The binder covers a largely helical patch on a monooxygenase from Pseudomonadota. A run of acidic side chains lies along one side of this surface, next to a small hydrophobic area of valine, proline and alanine, and a neighbouring helix and loop complete the site.

Target sequence: MHILVINFTAETTPEQFDDLVKEDAPVFAAIEGLIHKNFIFNHEEKTYGGVYMFESKAAVKAYMAGDVFKSVVENPEWSDHLVRHYEVHSEASDIQNKIKQSKT

Starting minibinder, 85 residues: MSHEERFRRILEMKLKLLRAFTELLFAKFGGEPSEETRRELEEFIARFLQRYAKEGFSPEELERFRRALIRMAERTLRELRERAQ

Here is the predicted structure of the unmutated complex.
Amino acid sequence: MHILVINFTAETTPEQFDDLVKEDAPVFAAIEGLIHKNFIFNHEEKTYGGVYMFESKAAVKAYMAGDVFKSVVENPEWSDHLVRHYEVHSEASDIQNKIKQSKT
Amino acid sequence: MSHEERFRRILEMKLKLLRAFTELLFAKFGGEPSEETRRELEEFIARFLQRYAKEGFSPEELERFRRALIRMAERTLRELRERAQ
């Protein structure tokens, strides 16, 4: 499992941002190898982005080579793009999940 | 940046995204255009136009967006069908 994090600065109102993410959300449902995208926002800091859960590093690389990714990072109305990706530490995640499953 | 330049940049960005979405939908629904593909593309375009109607674009400008987006989706589907042959 591989995670992609994108963050950027935007001058947008909460309503404008809400409309944008609802418009674009269907695109992410169609991306192969994307398990889930959390659309993230902080209106006070004017920072926005997404946390993407991909099946594999290969899926992240394929996404980053595509036009959906380019539309995000090349948007002329946004700035200060941060793009990082990470492998999930499976053992640590499993330890946490085992404990959570033991509680009722 | 001028209003006309903003119009052009918005359209250019959305055309790229629409093309990518069209390709993804075509692959998802078995490599042939489907009613689901058409419906999803129409809804995507409709949401885009609703958003920019709130941002001071004229009905004429919104119609220019609509025509360009529809034309791109139709071209992309045509190209994909030809490659599938």
């Amino acid at each position: 499992m591989h995670i992609l994090v994108i963050n950027f600065t935007a001058e947008t109102t909460p309503e404008q941002f809400d409309d944008l993410v609802k418009e674009d959300a269907p695109v992410f449902a169609a991306i192969e190898g994307l398990i889930h995208k959390n659309f993230i926002f902080n209106h006070e800091e004017k920072t926005y982005g997404g946390v993407y859960m991909f099946e594999s590093k290969a899926a992240v690389k394929a996404y980053m080579a595509g036009d959906v990714f380019k539309s995000v990072v090349e948007n002329p109305e946004w700035s200060d793009h941060l793009v990082r990706h990470y492998e999930v530490h499976s053992e640590a995640s499993d330890i946490q999940n085992k404990i959570k499953q033991s509680k009722t | 940046m001028s209003h006309e330049e903003r119009f052009r940049r918005i359209l250019e960005m959305k055309l790229k995204l629409l093309r990518a979405f069209t390709e993804l939908l075509f692959a998802k629904f078995g490599g042939e255009p489907s009613e689901e593909t058409r419906r999803e593309l129409e809804e995507f375009i409709a949401r885009f136009l609703q958003r920019y109607a709130k941002e001071g674009f004229s009905p004429e400008e919104l119609e220019r967006f609509r025509r360009a987006l529809i034309r791109m989706a139709e071209r992309t589907l045509r190209e994909l069908r030809e490659r599938a042959q």

The binder's first helix lays L17, F21 and L24 across the hydrophobic area, around the target's V27 and A30. Its second helix offers R47, R51 and K54 to the target's acidic E15, D19 and E23. All structures and outcomes here are computed, not measured, and real binding may differ.

## Step 1: R9S + A20W

R9S + A20W probably leaves the binder holding the target less tightly, according to the prediction. In the starting design, the binder's R9 rests against the target's P76, and its A20 only grazes the target's D67 and V68. The variant cannot be placed reliably, so its contacts are unknown. Tryptophan may be too bulky here, but the two swaps cannot be separated. The start remains the running best.

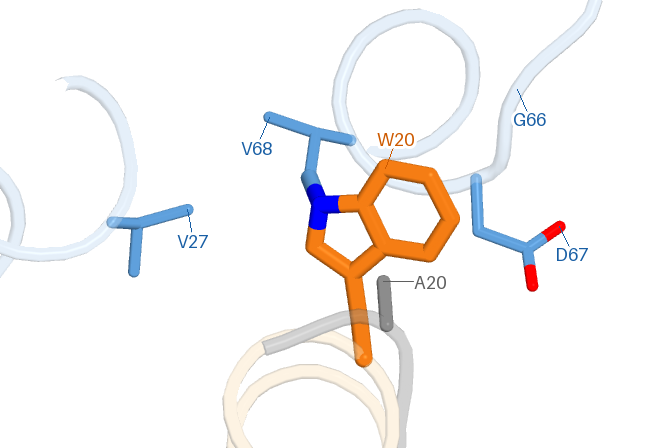
A20W near the target's V27, G66, D67 and V68, with the old side chain gray, the new one orange and target residues blue. Here and below, any dashes link polar atoms that lie close in one sampled model; the text goes by what most predictions agree on, which may be fewer bonds.

## Step 2: M13Y + R51Y

The M13Y + R51Y variant is predicted to bind less tightly than the running best. The binder's M13 lies against the target's S71, N75 and P76, while its R51 leans on the target's D19 and L20 and forms a salt bridge with E23. Tyrosines replace a flexible chain and a positive charge, and no dependable arrangement of the complex emerges. Either change could be responsible, and neither is kept.

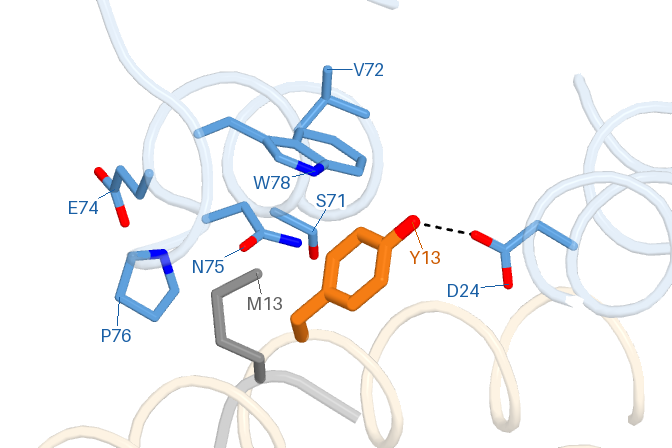
M13Y with the target's D24, S71, V72, E74, N75, P76 and W78.

## Step 3: K16R + L24D

With K16R + L24D, modelled binding improves on the running best. On the binder's first helix, K16 only brushes the target's D67 and E74, whereas arginine makes a salt bridge with E74, perhaps thanks to its longer reach. At binder position 24, aspartate keeps leucine's contact with the target's A30 but gives up I31, and the binder's L25 now meets A30 too. Neither swap can claim the gain alone, and both are carried forward.

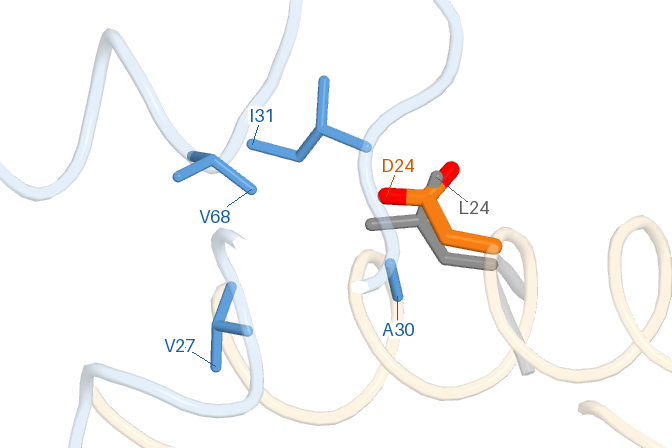
L24D with the target's V27, A30, I31 and V68.

## Step 4: F44W

Per the model, F44W moves binding upward from the running best. On the binder's second helix, phenylalanine touches the target's E23 and V27, while tryptophan here touches only E23. The binder's K14 also loses its salt bridge to the target's D24, and the binder's L17 parts from the target's V27. The larger ring may fill space better, but the contacts do not explain the gain. W44 joins the running best.

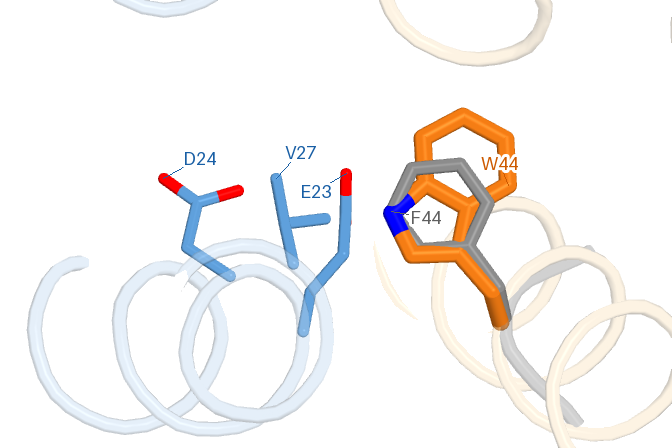
F44W beside the target's E23, D24 and V27.

## Step 5: G31L

Against the running best, G31L is predicted to make a far poorer binder. The glycine sits in a binder loop with no lasting contact to the target, and with leucine there the binder's placement becomes uncertain. Glycine allows backbone angles that leucine disfavors, so the swap may strain the turn between the two binding helices. G31 stays.

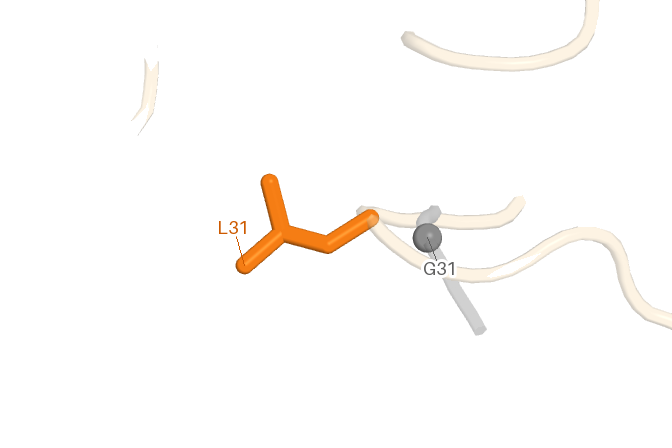
G31L, with no target residue near enough to be drawn.

## Step 6: R9D + D24S

Comparing R9D + D24S with the running best, the predicted advantage goes to the running best by a wide margin. Aspartate at binder position 9 loses arginine's contact with the target's P76, and it may be repelled by the acidic residues nearby. Serine at binder position 24 still touches the target's A30, but the binder's L25 no longer does. The cost could come from either site, and both swaps are dropped.

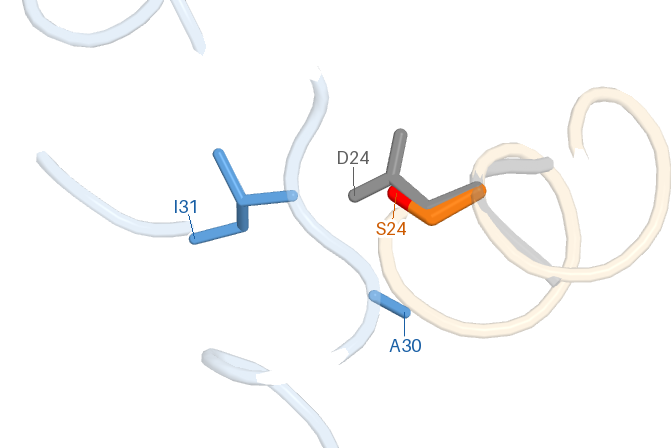
The binder's D24S next to the target's A30 and I31.

## Step 7: F21Y

F21Y is expected to leave the binder gripping the target much less tightly. Both rings reach from the first helix to the target's P26, V27 and A30. The binder's L25 slips off A30, however, while its K14 regains the salt bridge to the target's D24. A plausible reading is that this nonpolar spot accommodates the added hydroxyl poorly. F21 is retained.

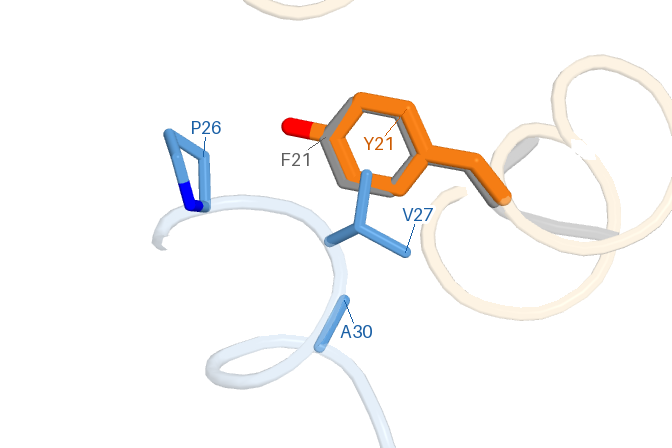
F21Y against the target's P26, V27 and A30.

## Step 8: K54Y

The K54Y variant is computed to bind far more weakly than the running best. At the end of the binder's second helix, lysine forms salt bridges with the target's E15 and D19. Tyrosine has no charge to offer them and finds no stable partner, so the lost ion pairs are the likely cause. The lysine stays.

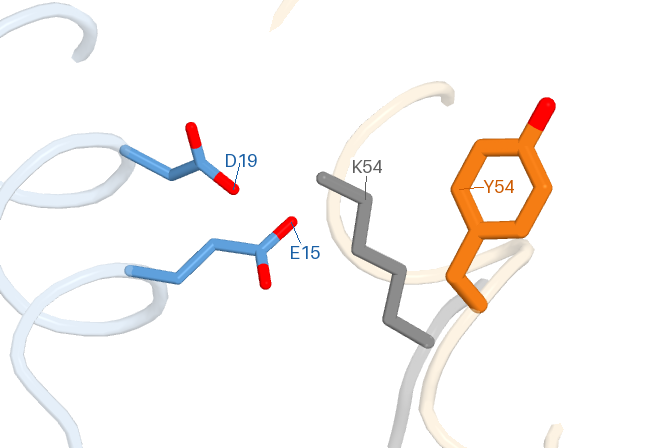
K54Y with the target's E15 and D19.

## Step 9: R9Q

After R9Q, predicted binding is essentially unchanged from the running best. Glutamine rests on the target's P76 as arginine does, which suggests that this contact depends on a reasonably long side chain more than on positive charge. With nothing clearly gained, the running best keeps R9.

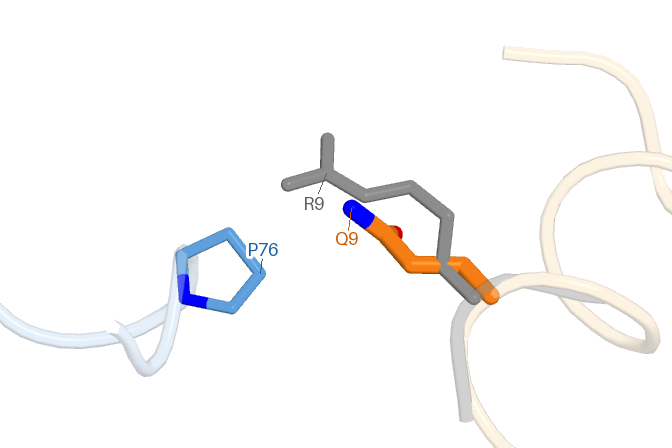
R9Q beside the target's P76.

## Step 10: D24V

In the model, the binder swap D24V sends binding sharply downward from the running best. Valine touches the target's A29 as well as A30, and the binder shifts. Its M1 reaches the target's P76, its M13 makes a backbone hydrogen bond to the target's S71, and its R16 meets the target's D67. Meanwhile, the binder's F21 leaves the target's V27 and A30, and its L25 also leaves A30. The new contacts seem poor compensation for that central packing, and the aspartate is kept.

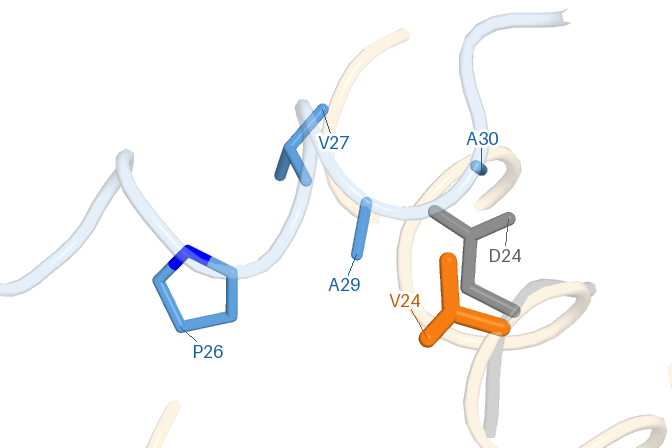
D24V with the target's P26, V27, A29 and A30, the old binder overlaid on the new pose.

## Step 11: R51A

R51A is predicted to give a much poorer binder than the running best. Arginine stretches from the second helix along the target's D19 and L20 and pairs with E23, whereas alanine hardly reaches D19 or E23. The binder's K14 recovers its salt bridge to the target's D24, but apparently that cannot replace arginine's combination of length and charge. R51 remains.

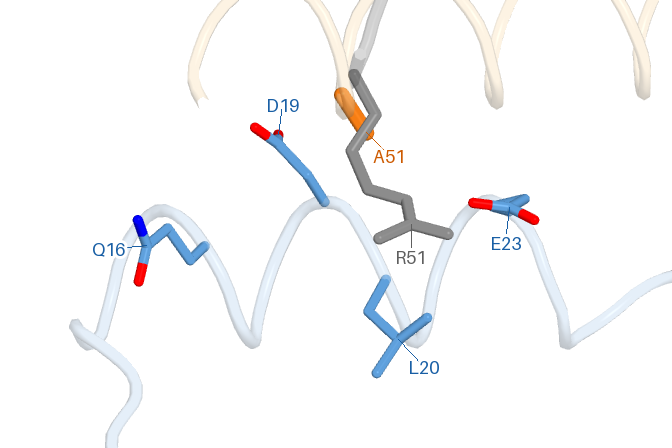
R51A with the target's Q16, D19, L20 and E23.

## Step 12: L17V

Between L17V and the running best, the computed advantage lies strongly with the variant. In the running best, this leucine in the middle of the first helix touches the target's V68. Valine engages the target's V27 instead, and the binder's R16 settles against the target's D67. The shorter side chain may let the helix sit more snugly while keeping the contact hydrophobic. V17 is carried forward.

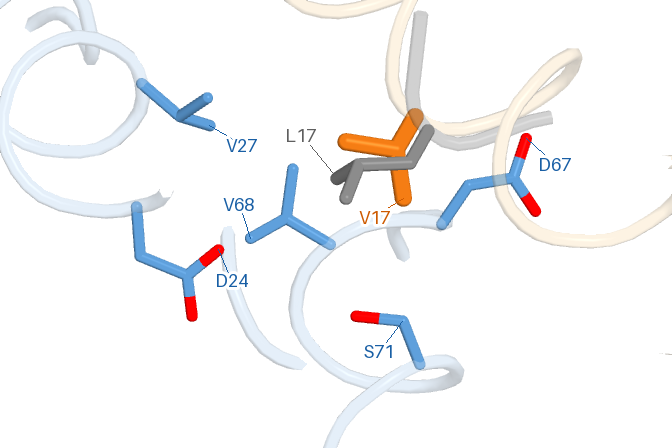
L17V among the target's D24, V27, D67, V68 and S71.

## Step 13: T22V + R47A

T22V + R47A is expected to loosen the binder's hold considerably. Binder position 22 has no persistent target contact as either threonine or valine, and position 47 touches the target's E23 as either arginine or alanine, so the contacts alone give no explanation. Removing a positive charge beside an acidic surface may matter, though an effect of valine within the binder cannot be excluded. Neither swap is kept.

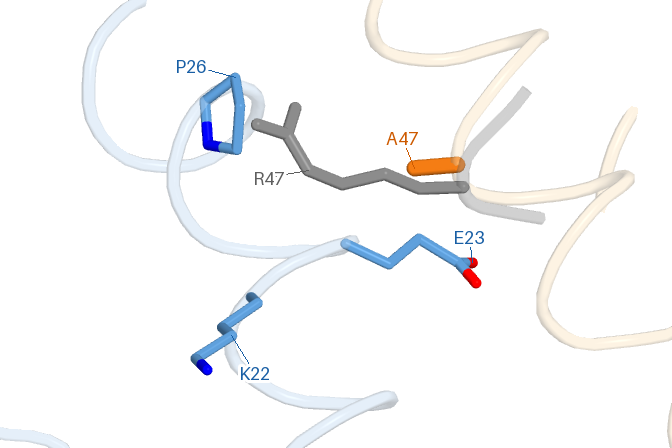
R47A with the target's K22, E23 and P26.

## Step 14: R16Y

The R16Y variant is modelled as binding less tightly than the running best. Tyrosine lies against the target's D67 just as arginine does, and the binder's R19 gains a salt bridge to that aspartate. Even so, a positive side chain at binder position 16 probably suits this acidic edge better than a neutral ring. R16 stays.

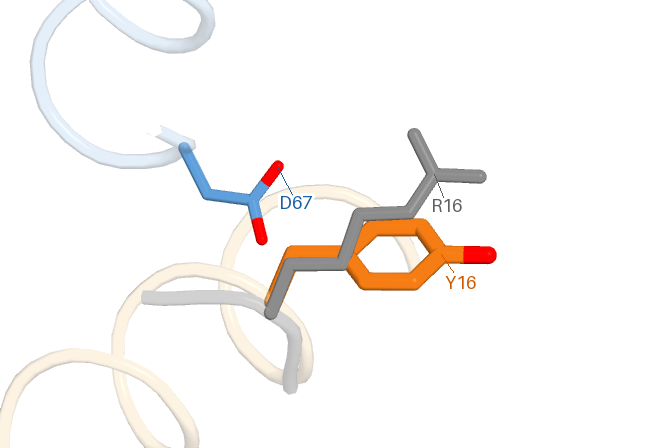
R16Y next to the target's D67.

## Step 15: M13R + Y52M

With M13R + Y52M, predicted binding holds at about the level of the running best. Binder position 13 trades the target's S71 for N75, while position 52 has no settled contact before or after. The binder's K14 gains the salt bridge to the target's D24, and its E55 loses a hydrogen bond to the target's Q16. These changes may be minor or may cancel out, and the running best stands.

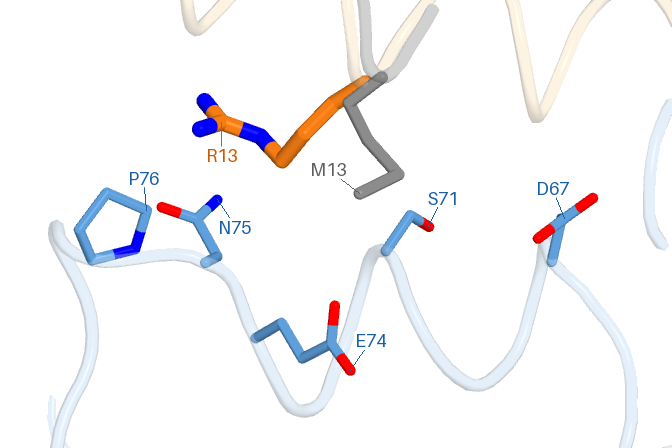
M13R with the target's D67, S71, E74, N75 and P76.

## Step 16: D24I

Per the model, the binder swap D24I drops binding far below the running best. Isoleucine adds the target's I31 to aspartate's contact with A30, but the binder's V17 loses the target's V27, and its L25 loses A30. As with valine, a branched hydrophobic residue here seems to gain local contact at the expense of packing elsewhere along the helix. The swap is not kept.

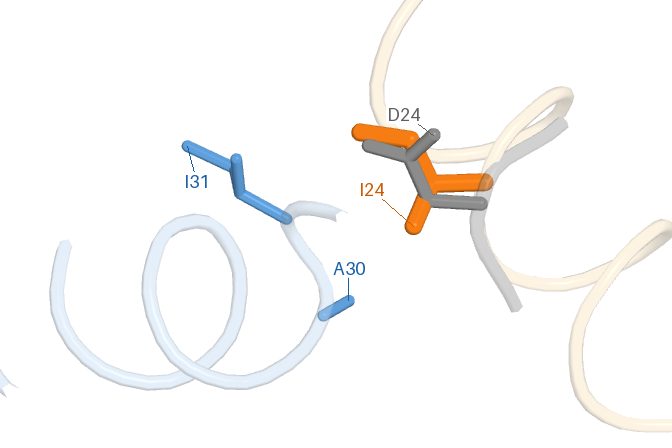
D24I beside the target's A30 and I31.

## The resulting design

The overall best carries K16R + L17V + L24D + F44W. It is predicted to bind far better than the start, and its interface is modelled with confidence.

Final sequence: MSHEERFRRILEMKLRVLRAFTEDLFAKFGGEPSEETRRELEEWIARFLQRYAKEGFSPEELERFRRALIRMAERTLRELRERAQ

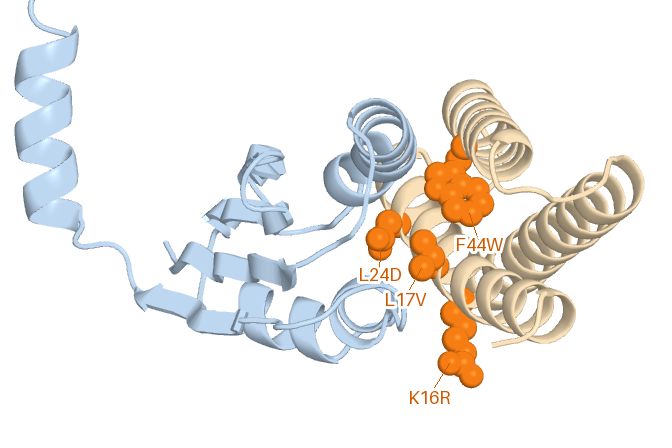
The whole final complex, with the target pale blue, the binder pale orange and the side chains that differ from the start as orange spheres.

The predictions favor a closely fitted hydrophobic centre on the binder. Valine does better than leucine at 17, phenylalanine better than tyrosine at 21, and tryptophan better than phenylalanine at 44. In the final complex all three meet the target's V27, and the binder's F21 and L25 cover the target's A30.

Around that centre, they favor long, positive side chains facing the target's acids. The evidence is clearest for the binder's R51 and K54, opposite the target's E15, D19 and E23, followed by the binder's R16 beside the target's D67. Binder position 9 accepts glutamine as readily as arginine.

They also favor keeping glycine at binder position 31 and aspartate at 24. The changes they argue against are a bulky residue in that loop position, valine or isoleucine at 24 even though these touch more of the target locally, and swaps that strip the charge from 51 or 54.